Researcher: The target is a hemerythrin-like domain-containing protein from Rhodospirillales: MNILWLPSFETGIADIDDDHRELVESVQEIEKNLAAGDIKKCSDLFHQFIEQAAHHFEKEEAFLDSIDFPRLQFHSAVHMRLLEMGKEALKIIETNLDQEAAKKCLEEMIYFLLEDVIKADAEFKSYAQKKGIF

The starting binder is a nanobody, numbered sequentially along its chain: EVQLQASGGGFVQPGGSLRLSCAASGAISNIEYSGWFRQAPGKEREFVSAIRDGRRIMHYYADSVKGRFTISRDNSKNTVYLQMNSLRAEDTATYYCAWVVEVGDGDYEDYWGQGTQVTVSS

Folding the sequences together gives this model.
Amino acid sequence: MNILWLPSFETGIADIDDDHRELVESVQEIEKNLAAGDIKKCSDLFHQFIEQAAHHFEKEEAFLDSIDFPRLQFHSAVHMRLLEMGKEALKIIETNLDQEAAKKCLEEMIYFLLEDVIKADAEFKSYAQKKGIF
Amino acid sequence: EVQLQASGGGFVQPGGSLRLSCAASGAISNIEYSGWFRQAPGKEREFVSAIRDGRRIMHYYADSVKGRFTISRDNSKNTVYLQMNSLRAEDTATYYCAWVVEVGDGDYEDYWGQGTQVTVSS
Repeated sequence: MNILWLPSFETGIADIDDDHRELVESVQEIEKNLAAGDIKKCSDLFHQFIEQAAHHFEKEEAFLDSIDFPRLQFHSAVHMRLLEMGKEALKIIETNLDQEAAKKCLEEMIYFLLEDVIKADAEFKSYAQKKGIF
Repeated sequence: EVQLQASGGGFVQPGGSLRLSCAASGAISNIEYSGWFRQAPGKEREFVSAIRDGRRIMHYYADSVKGRFTISRDNSKNTVYLQMNSLRAEDTATYYCAWVVEVGDGDYEDYWGQGTQVTVSS
């Protein structure tokens, strides 16, 4: 699986887009090390990815709060679920250091990055435009 | 126009169960979220549970209700349910259902029900 940054991922909010780009780059580094068979490095990188995501979610939620985004609580629920899934996956990888387990966990996180984080973030772009914020 | 009818609230003893329903009327397509919030007197409205439609349908729960509450949806009836088990005094609140739909080109509309009272006797 080879994730690439696409222009359609952009929200138009520089801080958020920078964070999303960094998350994609982190996944790309994990993919590289998985292909090289370095499962220990993948585990370390996945741990760092979870920390990056948590920091990004905190920043995003603060921004959404500042613009009175009406669906902030839904966004927070998605963020909490994603972090829970990531922590569960990390425990599996750390316990086994198994290439199949690492690959499955990476695929789940890519799914959530694309579907639950990046795609969902597009909806507040429409709200911000209507409110004249950008 | 979408209108939401929430029902199923009532009075229960601690440890009891209730099932809330939220039926949507009108033409509904492109559902993004359907779920439940609650508000106790003097407190802010808080998230309880949601179903999000995507490549996979995902279920979300607040920590305070995990393992006790179960959300489900019957698409044939445009109805979302909240099965509430092992109820506690702190679950006492007005429960509001909400649906979020995409109405065109990345635009979203929120629909809220009138709320249904759940009271767990202490």

What is the site like?

Modeller: It is mostly helical. The target's F74 meets the binder's Y33, F37, F47 and A50. CDR2 faces the target's Y111, F112 and acidic E108, E115 and D116, while CDR3 reaches its R71, E123 and S126. All structures and outcomes here are computed, not measured experimentally.

Researcher: Take Y33W in CDR1 with G54R in CDR2. Y33 rests against the target's F74, and G54 has no steady contact. What happens?

Modeller: Predicted affinity rises, making this the working design. W33 keeps F74, reaches R71 and hydrogen-bonds to E123. R54 forms a salt bridge with D116 and a hydrogen bond to the E115 backbone. Arginine plausibly suits this acidic patch, but either substitution could explain the gain.

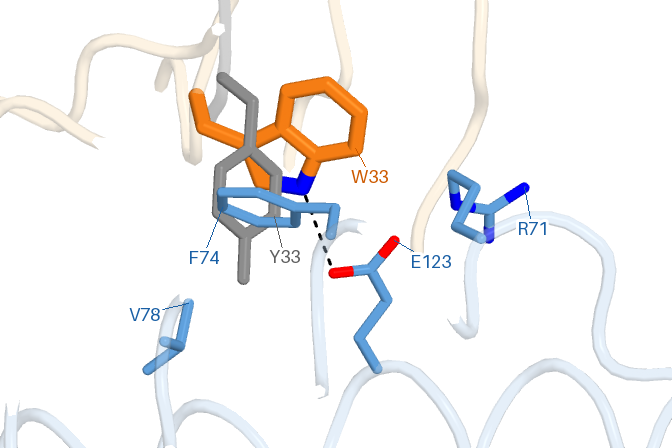
Y33W beside target R71, F74, V78 and E123, with the old side chain gray, the new one orange and target residues blue. Each close-up shows one of several predicted models, with close polar atoms joined by dashes; a bond that most other predictions lack is treated as absent in the text.

Researcher: What about D110Q in CDR3, where the aspartate pairs with the target's R71?

Modeller: Predicted binding is much weaker, and no reliable pose emerges. Glutamine is neutral, so losing the charge pair is the likely cause.

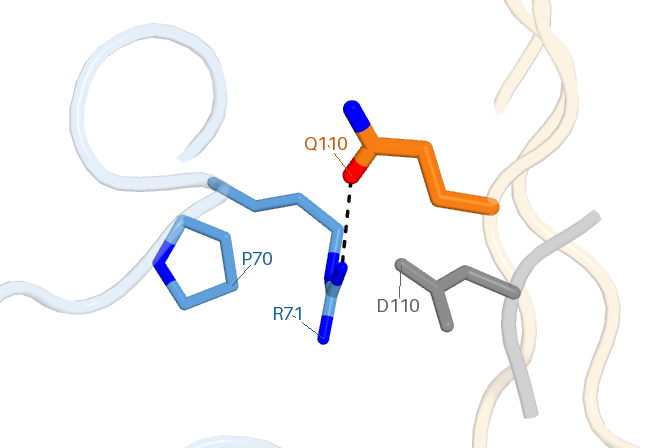
D110Q with target P70 and R71.

Researcher: And A50V with R55T, both in CDR2? A50 touches the target's F74, and R55 lies against Y111.

Modeller: The variant scores far below the working design and cannot be placed confidently. Valine may crowd F74, or threonine may be too short to reach Y111.

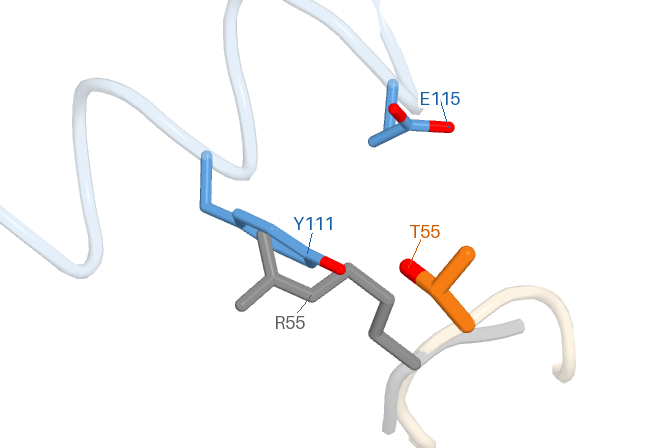
R55T with target Y111 and E115.

Researcher: Consider R54K, Y108L and D110E. R54 engages the target's E115 and D116. Y108, in CDR3, touches A122 and E123 and makes backbone hydrogen bonds with S126 and K130. D110 pairs with R71.

Modeller: Predicted affinity falls. K54 finds no steady partner, and L108 retains only E123. E110 still pairs with R71 but sits near the like-charged E123. Any of these could contribute, even though each residue keeps its charge.

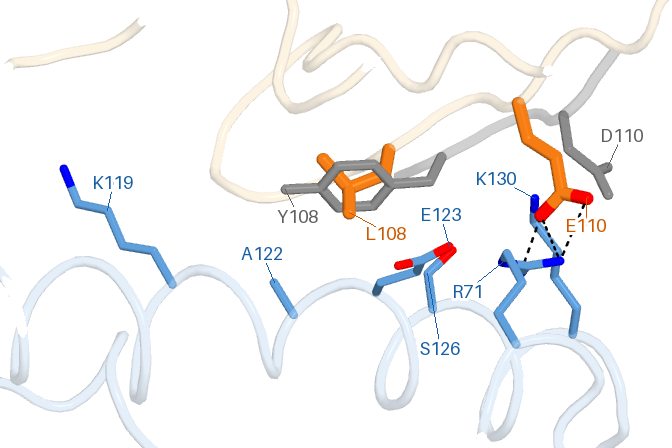
Y108L and D110E with target R71, E123, S126 and K130.

Researcher: How do W33I, S34Q and Y108K fare? W33 contacts the target's R71, F74 and E123, its neighbour S34 has no lasting contact, and Y108 meets A122, E123, S126 and K130.

Modeller: This variant is predicted to bind more tightly and becomes the working design. I33 touches only F74, and Q34 stays out of contact. K108 lies against R71 and forms a salt bridge with E123. That charge pairing may help, though the three substitutions share the credit.

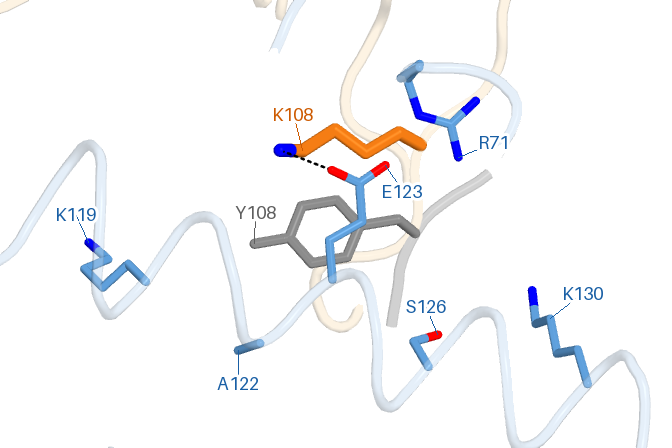
Y108K with target R71, A122, E123, S126 and K130.

Researcher: What does I33V do, given that I33 sits against the target's F74?

Modeller: Predicted affinity falls sharply, leaving no trustworthy pose. Valine is just one carbon smaller, which suggests that packing against F74 depends on a close fit.

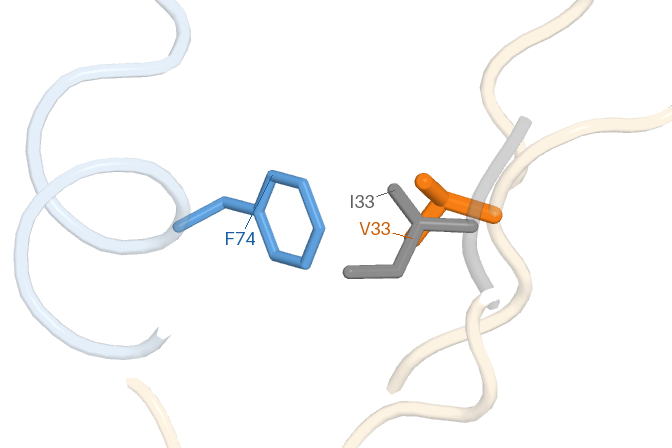
I33V with target F74.

Researcher: Suppose we combine I33Y and R54G. I33 touches the target's F74, while R54 now lies on Y111 and pairs with E115 and D116.

Modeller: Predicted binding is far weaker. Y33 contacts both F74 and V78, but G54 holds nothing. The missing salt bridges are a plausible cost, and the tyrosine's part is unclear from this variant alone.

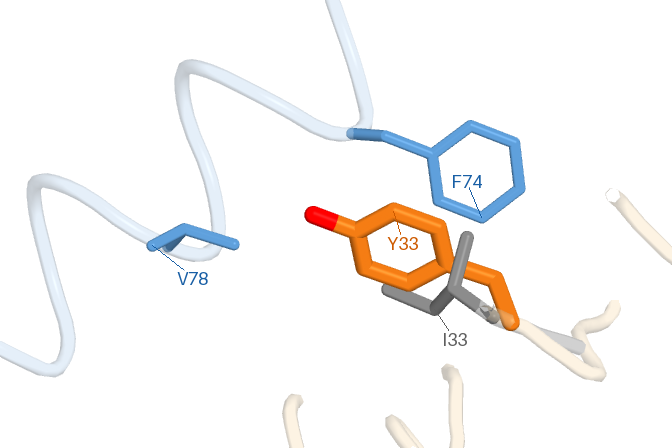
I33Y with target F74 and V78.

Researcher: Then R54G by itself, replacing the arginine that meets the target's Y111, E115 and D116?

Modeller: It scores below the working design. Glycine has no side chain to reach the acidic patch, so the arginine appears useful in its own right. The drop is smaller than with I33Y included, implying that isoleucine suits this background better than tyrosine, despite touching less.

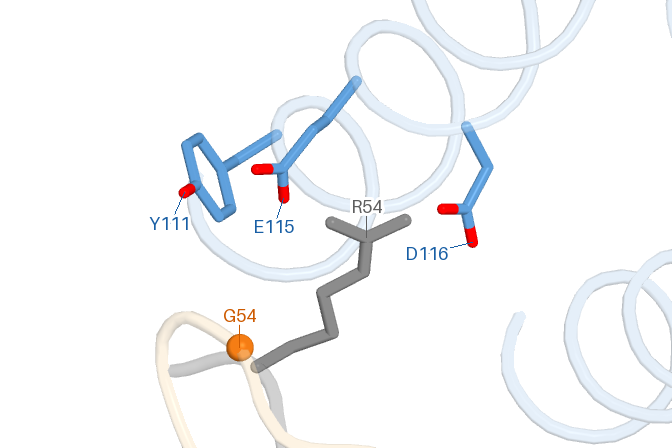
R54G with target Y111, E115 and D116.

Researcher: How about R56T in CDR2, with V100L and D107E in CDR3? R56 pairs with the target's E108, and V100 rests on R71 and F74. D107 hydrogen-bonds to S126 and pairs with K130.

Modeller: The variant is predicted to bind much more weakly. T56 loses E108, and E107 only grazes S126. L100 keeps its partners, but the binder's F47 and A50 lose F74, and its K108 loses the salt bridge to E123. Lost charge pairs and disturbed packing could both matter.

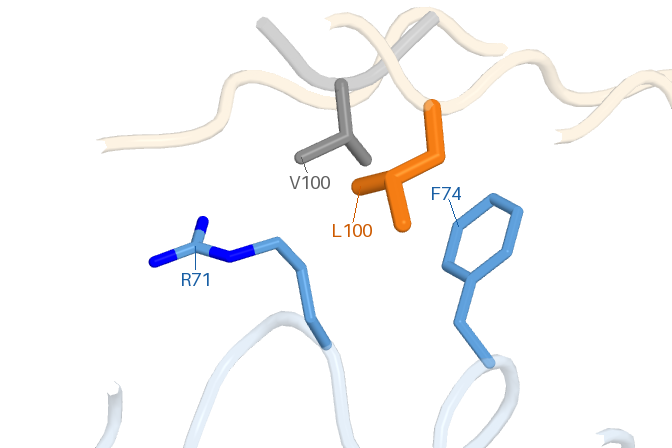
V100L with target R71 and F74.

Researcher: Take R55L, V100L and D110N. R55 lies on the target's Y111 and pairs with E108, V100 touches R71 and F74, and D110 pairs with R71.

Modeller: Predicted affinity falls steeply, and the pose is uncertain. Charges disappear from both CDR2 and CDR3. This fits the D110Q result, but the effect of asparagine cannot be separated from those of the leucines.

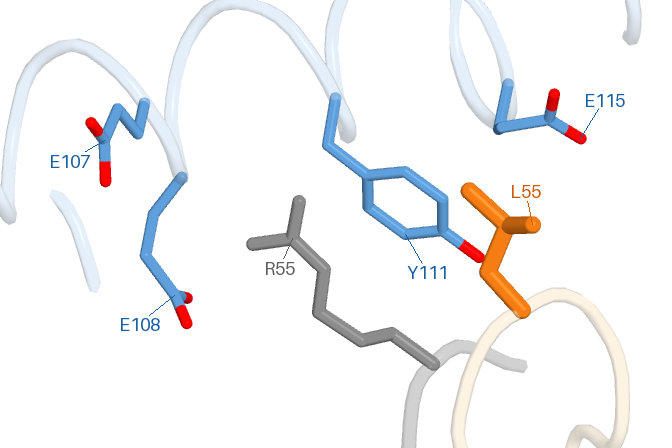
R55L, overlaid on the earlier design's pose, with target E107, E108, Y111 and E115.

Researcher: What of I33V, R52D and D110Q? I33 meets the target's F74, R52 in CDR2 pairs with D116, and D110 pairs with R71.

Modeller: It scores far below the working design, with no dependable pose. An aspartate near D116 might be repelled. However, I33V and D110Q were each very costly alone, so this says little about position 52.

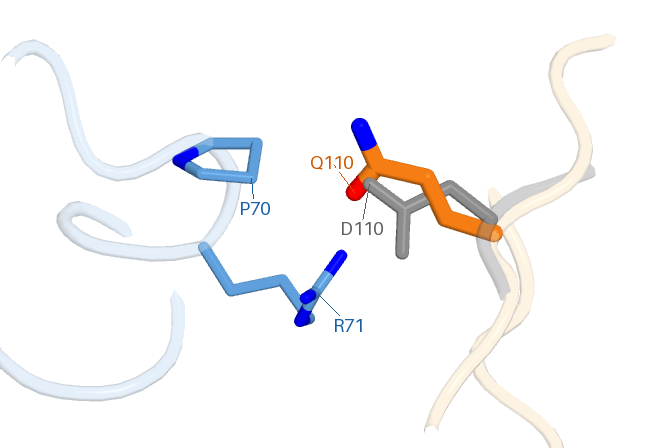
D110Q, overlaid on the earlier design's pose, with target P70 and R71.

Researcher: And K108I? The lysine lies against the target's R71 and forms a salt bridge with E123.

Modeller: Predicted binding is much weaker. I108 touches the same residues but cannot form the salt bridge, and the binder's D107 loses its hydrogen bond to S126. The charge seems to matter beyond simply filling the space.

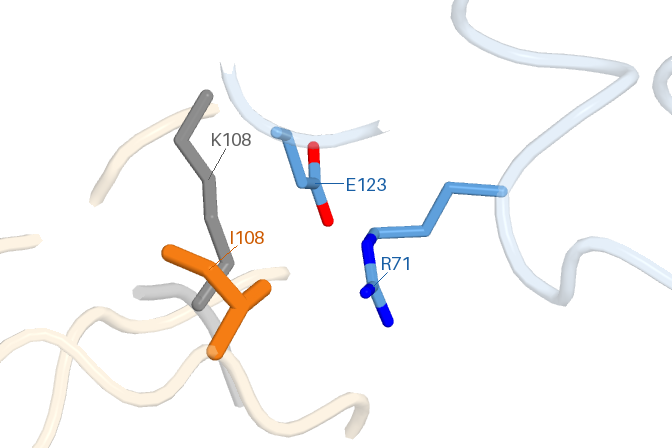
K108I with target R71 and E123.

Researcher: What happens with R52Q, where the arginine pairs with the target's D116?

Modeller: Predicted affinity rises, and this becomes the working design. Q52 merely brushes V78, while the binder's E32 gains a salt bridge with the target's K119. Perhaps removing an arginine eases crowding of positive charges in CDR2, but the contacts do not settle the reason.

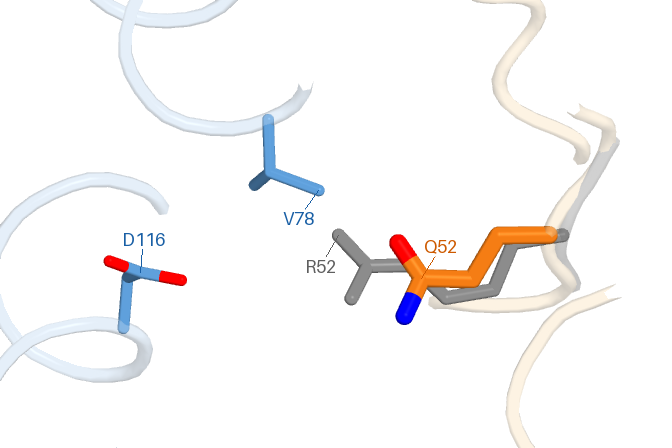
R52Q with target V78 and D116.

Researcher: How does R54G fare in this background? R54 now rests on the target's F112, hydrogen-bonds to its backbone and pairs with E115.

Modeller: The variant is predicted to bind far more weakly, with G54 out of steady contact. The penalty is larger than before, possibly because R52 is no longer there to share the acidic patch.

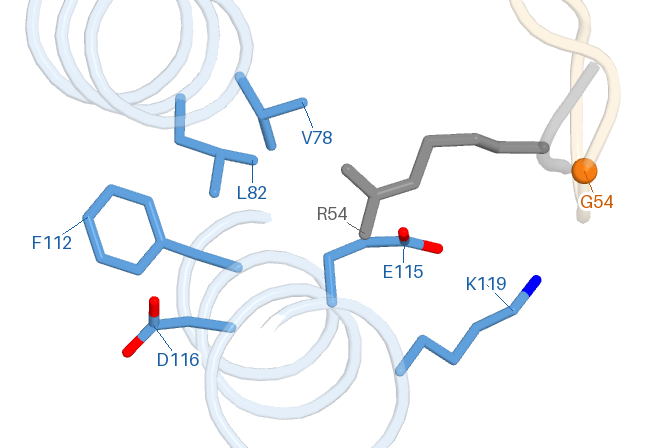
R54G with target F112, E115, D116 and K119.

Researcher: Suppose R54G comes with K108F. R54 holds the target's F112 and E115, and K108 pairs with E123.

Modeller: Predicted affinity falls a long way. G54 loses its partners, and F108 touches E123 without a salt bridge. Since R54G alone causes a large drop, the phenylalanine's share is unknown.

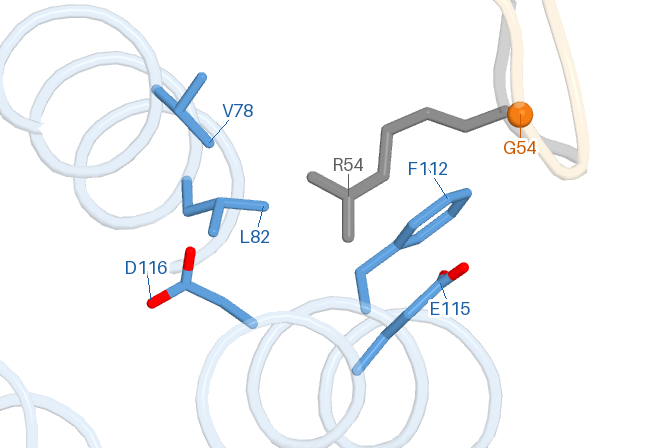
R54G with target V78, L82, F112, E115 and D116.

Researcher: And R54G with V103T? R54 engages the target's F112 and E115, while V103 in CDR3 has no regular partner.

Modeller: This scores far below the working design. Neither new residue makes steady contact, and the binder's R56 loses its salt bridge to E108. Removing R54 is probably explanation enough.

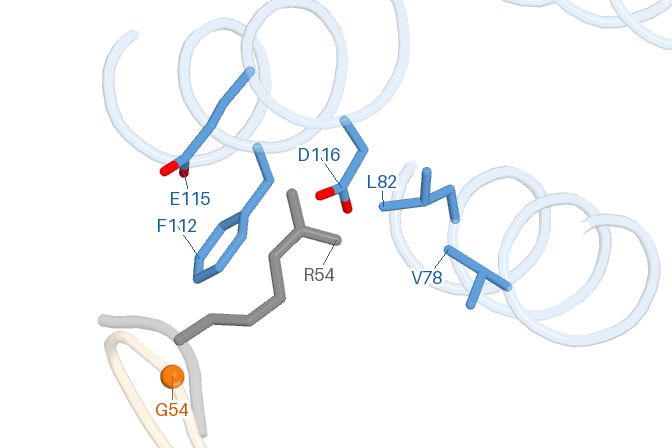
R54G with target V78, L82, F112, E115 and D116.

Researcher: What about R54H, putting histidine where arginine meets the target's F112 and E115?

Modeller: Predicted binding is much weaker, and H54 keeps no lasting contact. Histidine is shorter and mostly neutral. With lysine also failing to make contact earlier, the position seems to need arginine's reach and hydrogen-bonding guanidinium group.

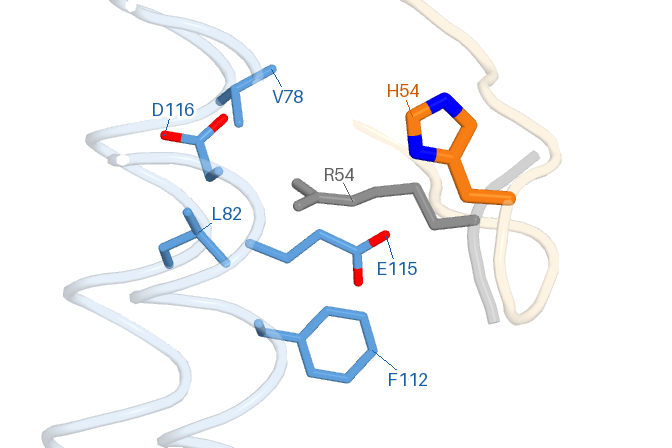
R54H with target V78, L82, F112, E115 and D116.

Researcher: Which design comes out best overall?

Modeller: The one carrying Y33I, S34Q, R52Q, G54R and Y108K. It is predicted to bind much more tightly than the start, with a confidently modelled interface.

Its sequence is: EVQLQASGGGFVQPGGSLRLSCAASGAISNIEIQGWFRQAPGKEREFVSAIQDRRRIMHYYADSVKGRFTISRDNSKNTVYLQMNSLRAEDTATYYCAWVVEVGDGDKEDYWGQGTQVTVSS

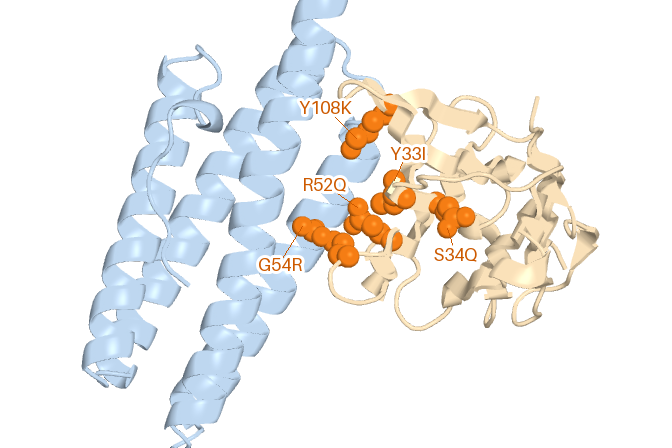
The final complex, with the target pale blue, the binder pale orange and side chains that differ from the start as orange spheres.

Researcher: So what does this target want from a binder?

Modeller: The predictions favor close hydrophobic packing around the target's F74, supplied by the binder's I33, F37, F47, A50, A98 and V100. Nearby, M58 covers the target's M85 and F112, and Y60 covers A77, V78 and R81.

Around that core they favor matched charges. The best supported are the binder's R54 at the target's E115, K108 at E123 and D110 at R71. R55 against Y111, R56 at E108 and D107 at K130 look worth keeping too, though they were only changed in combinations.

Avoid shrinking I33 to valine, replacing R54, or neutralizing K108 or D110. Yet not every salt bridge earns its place: at position 52, the predictions prefer neutral glutamine to an arginine paired with the target's D116.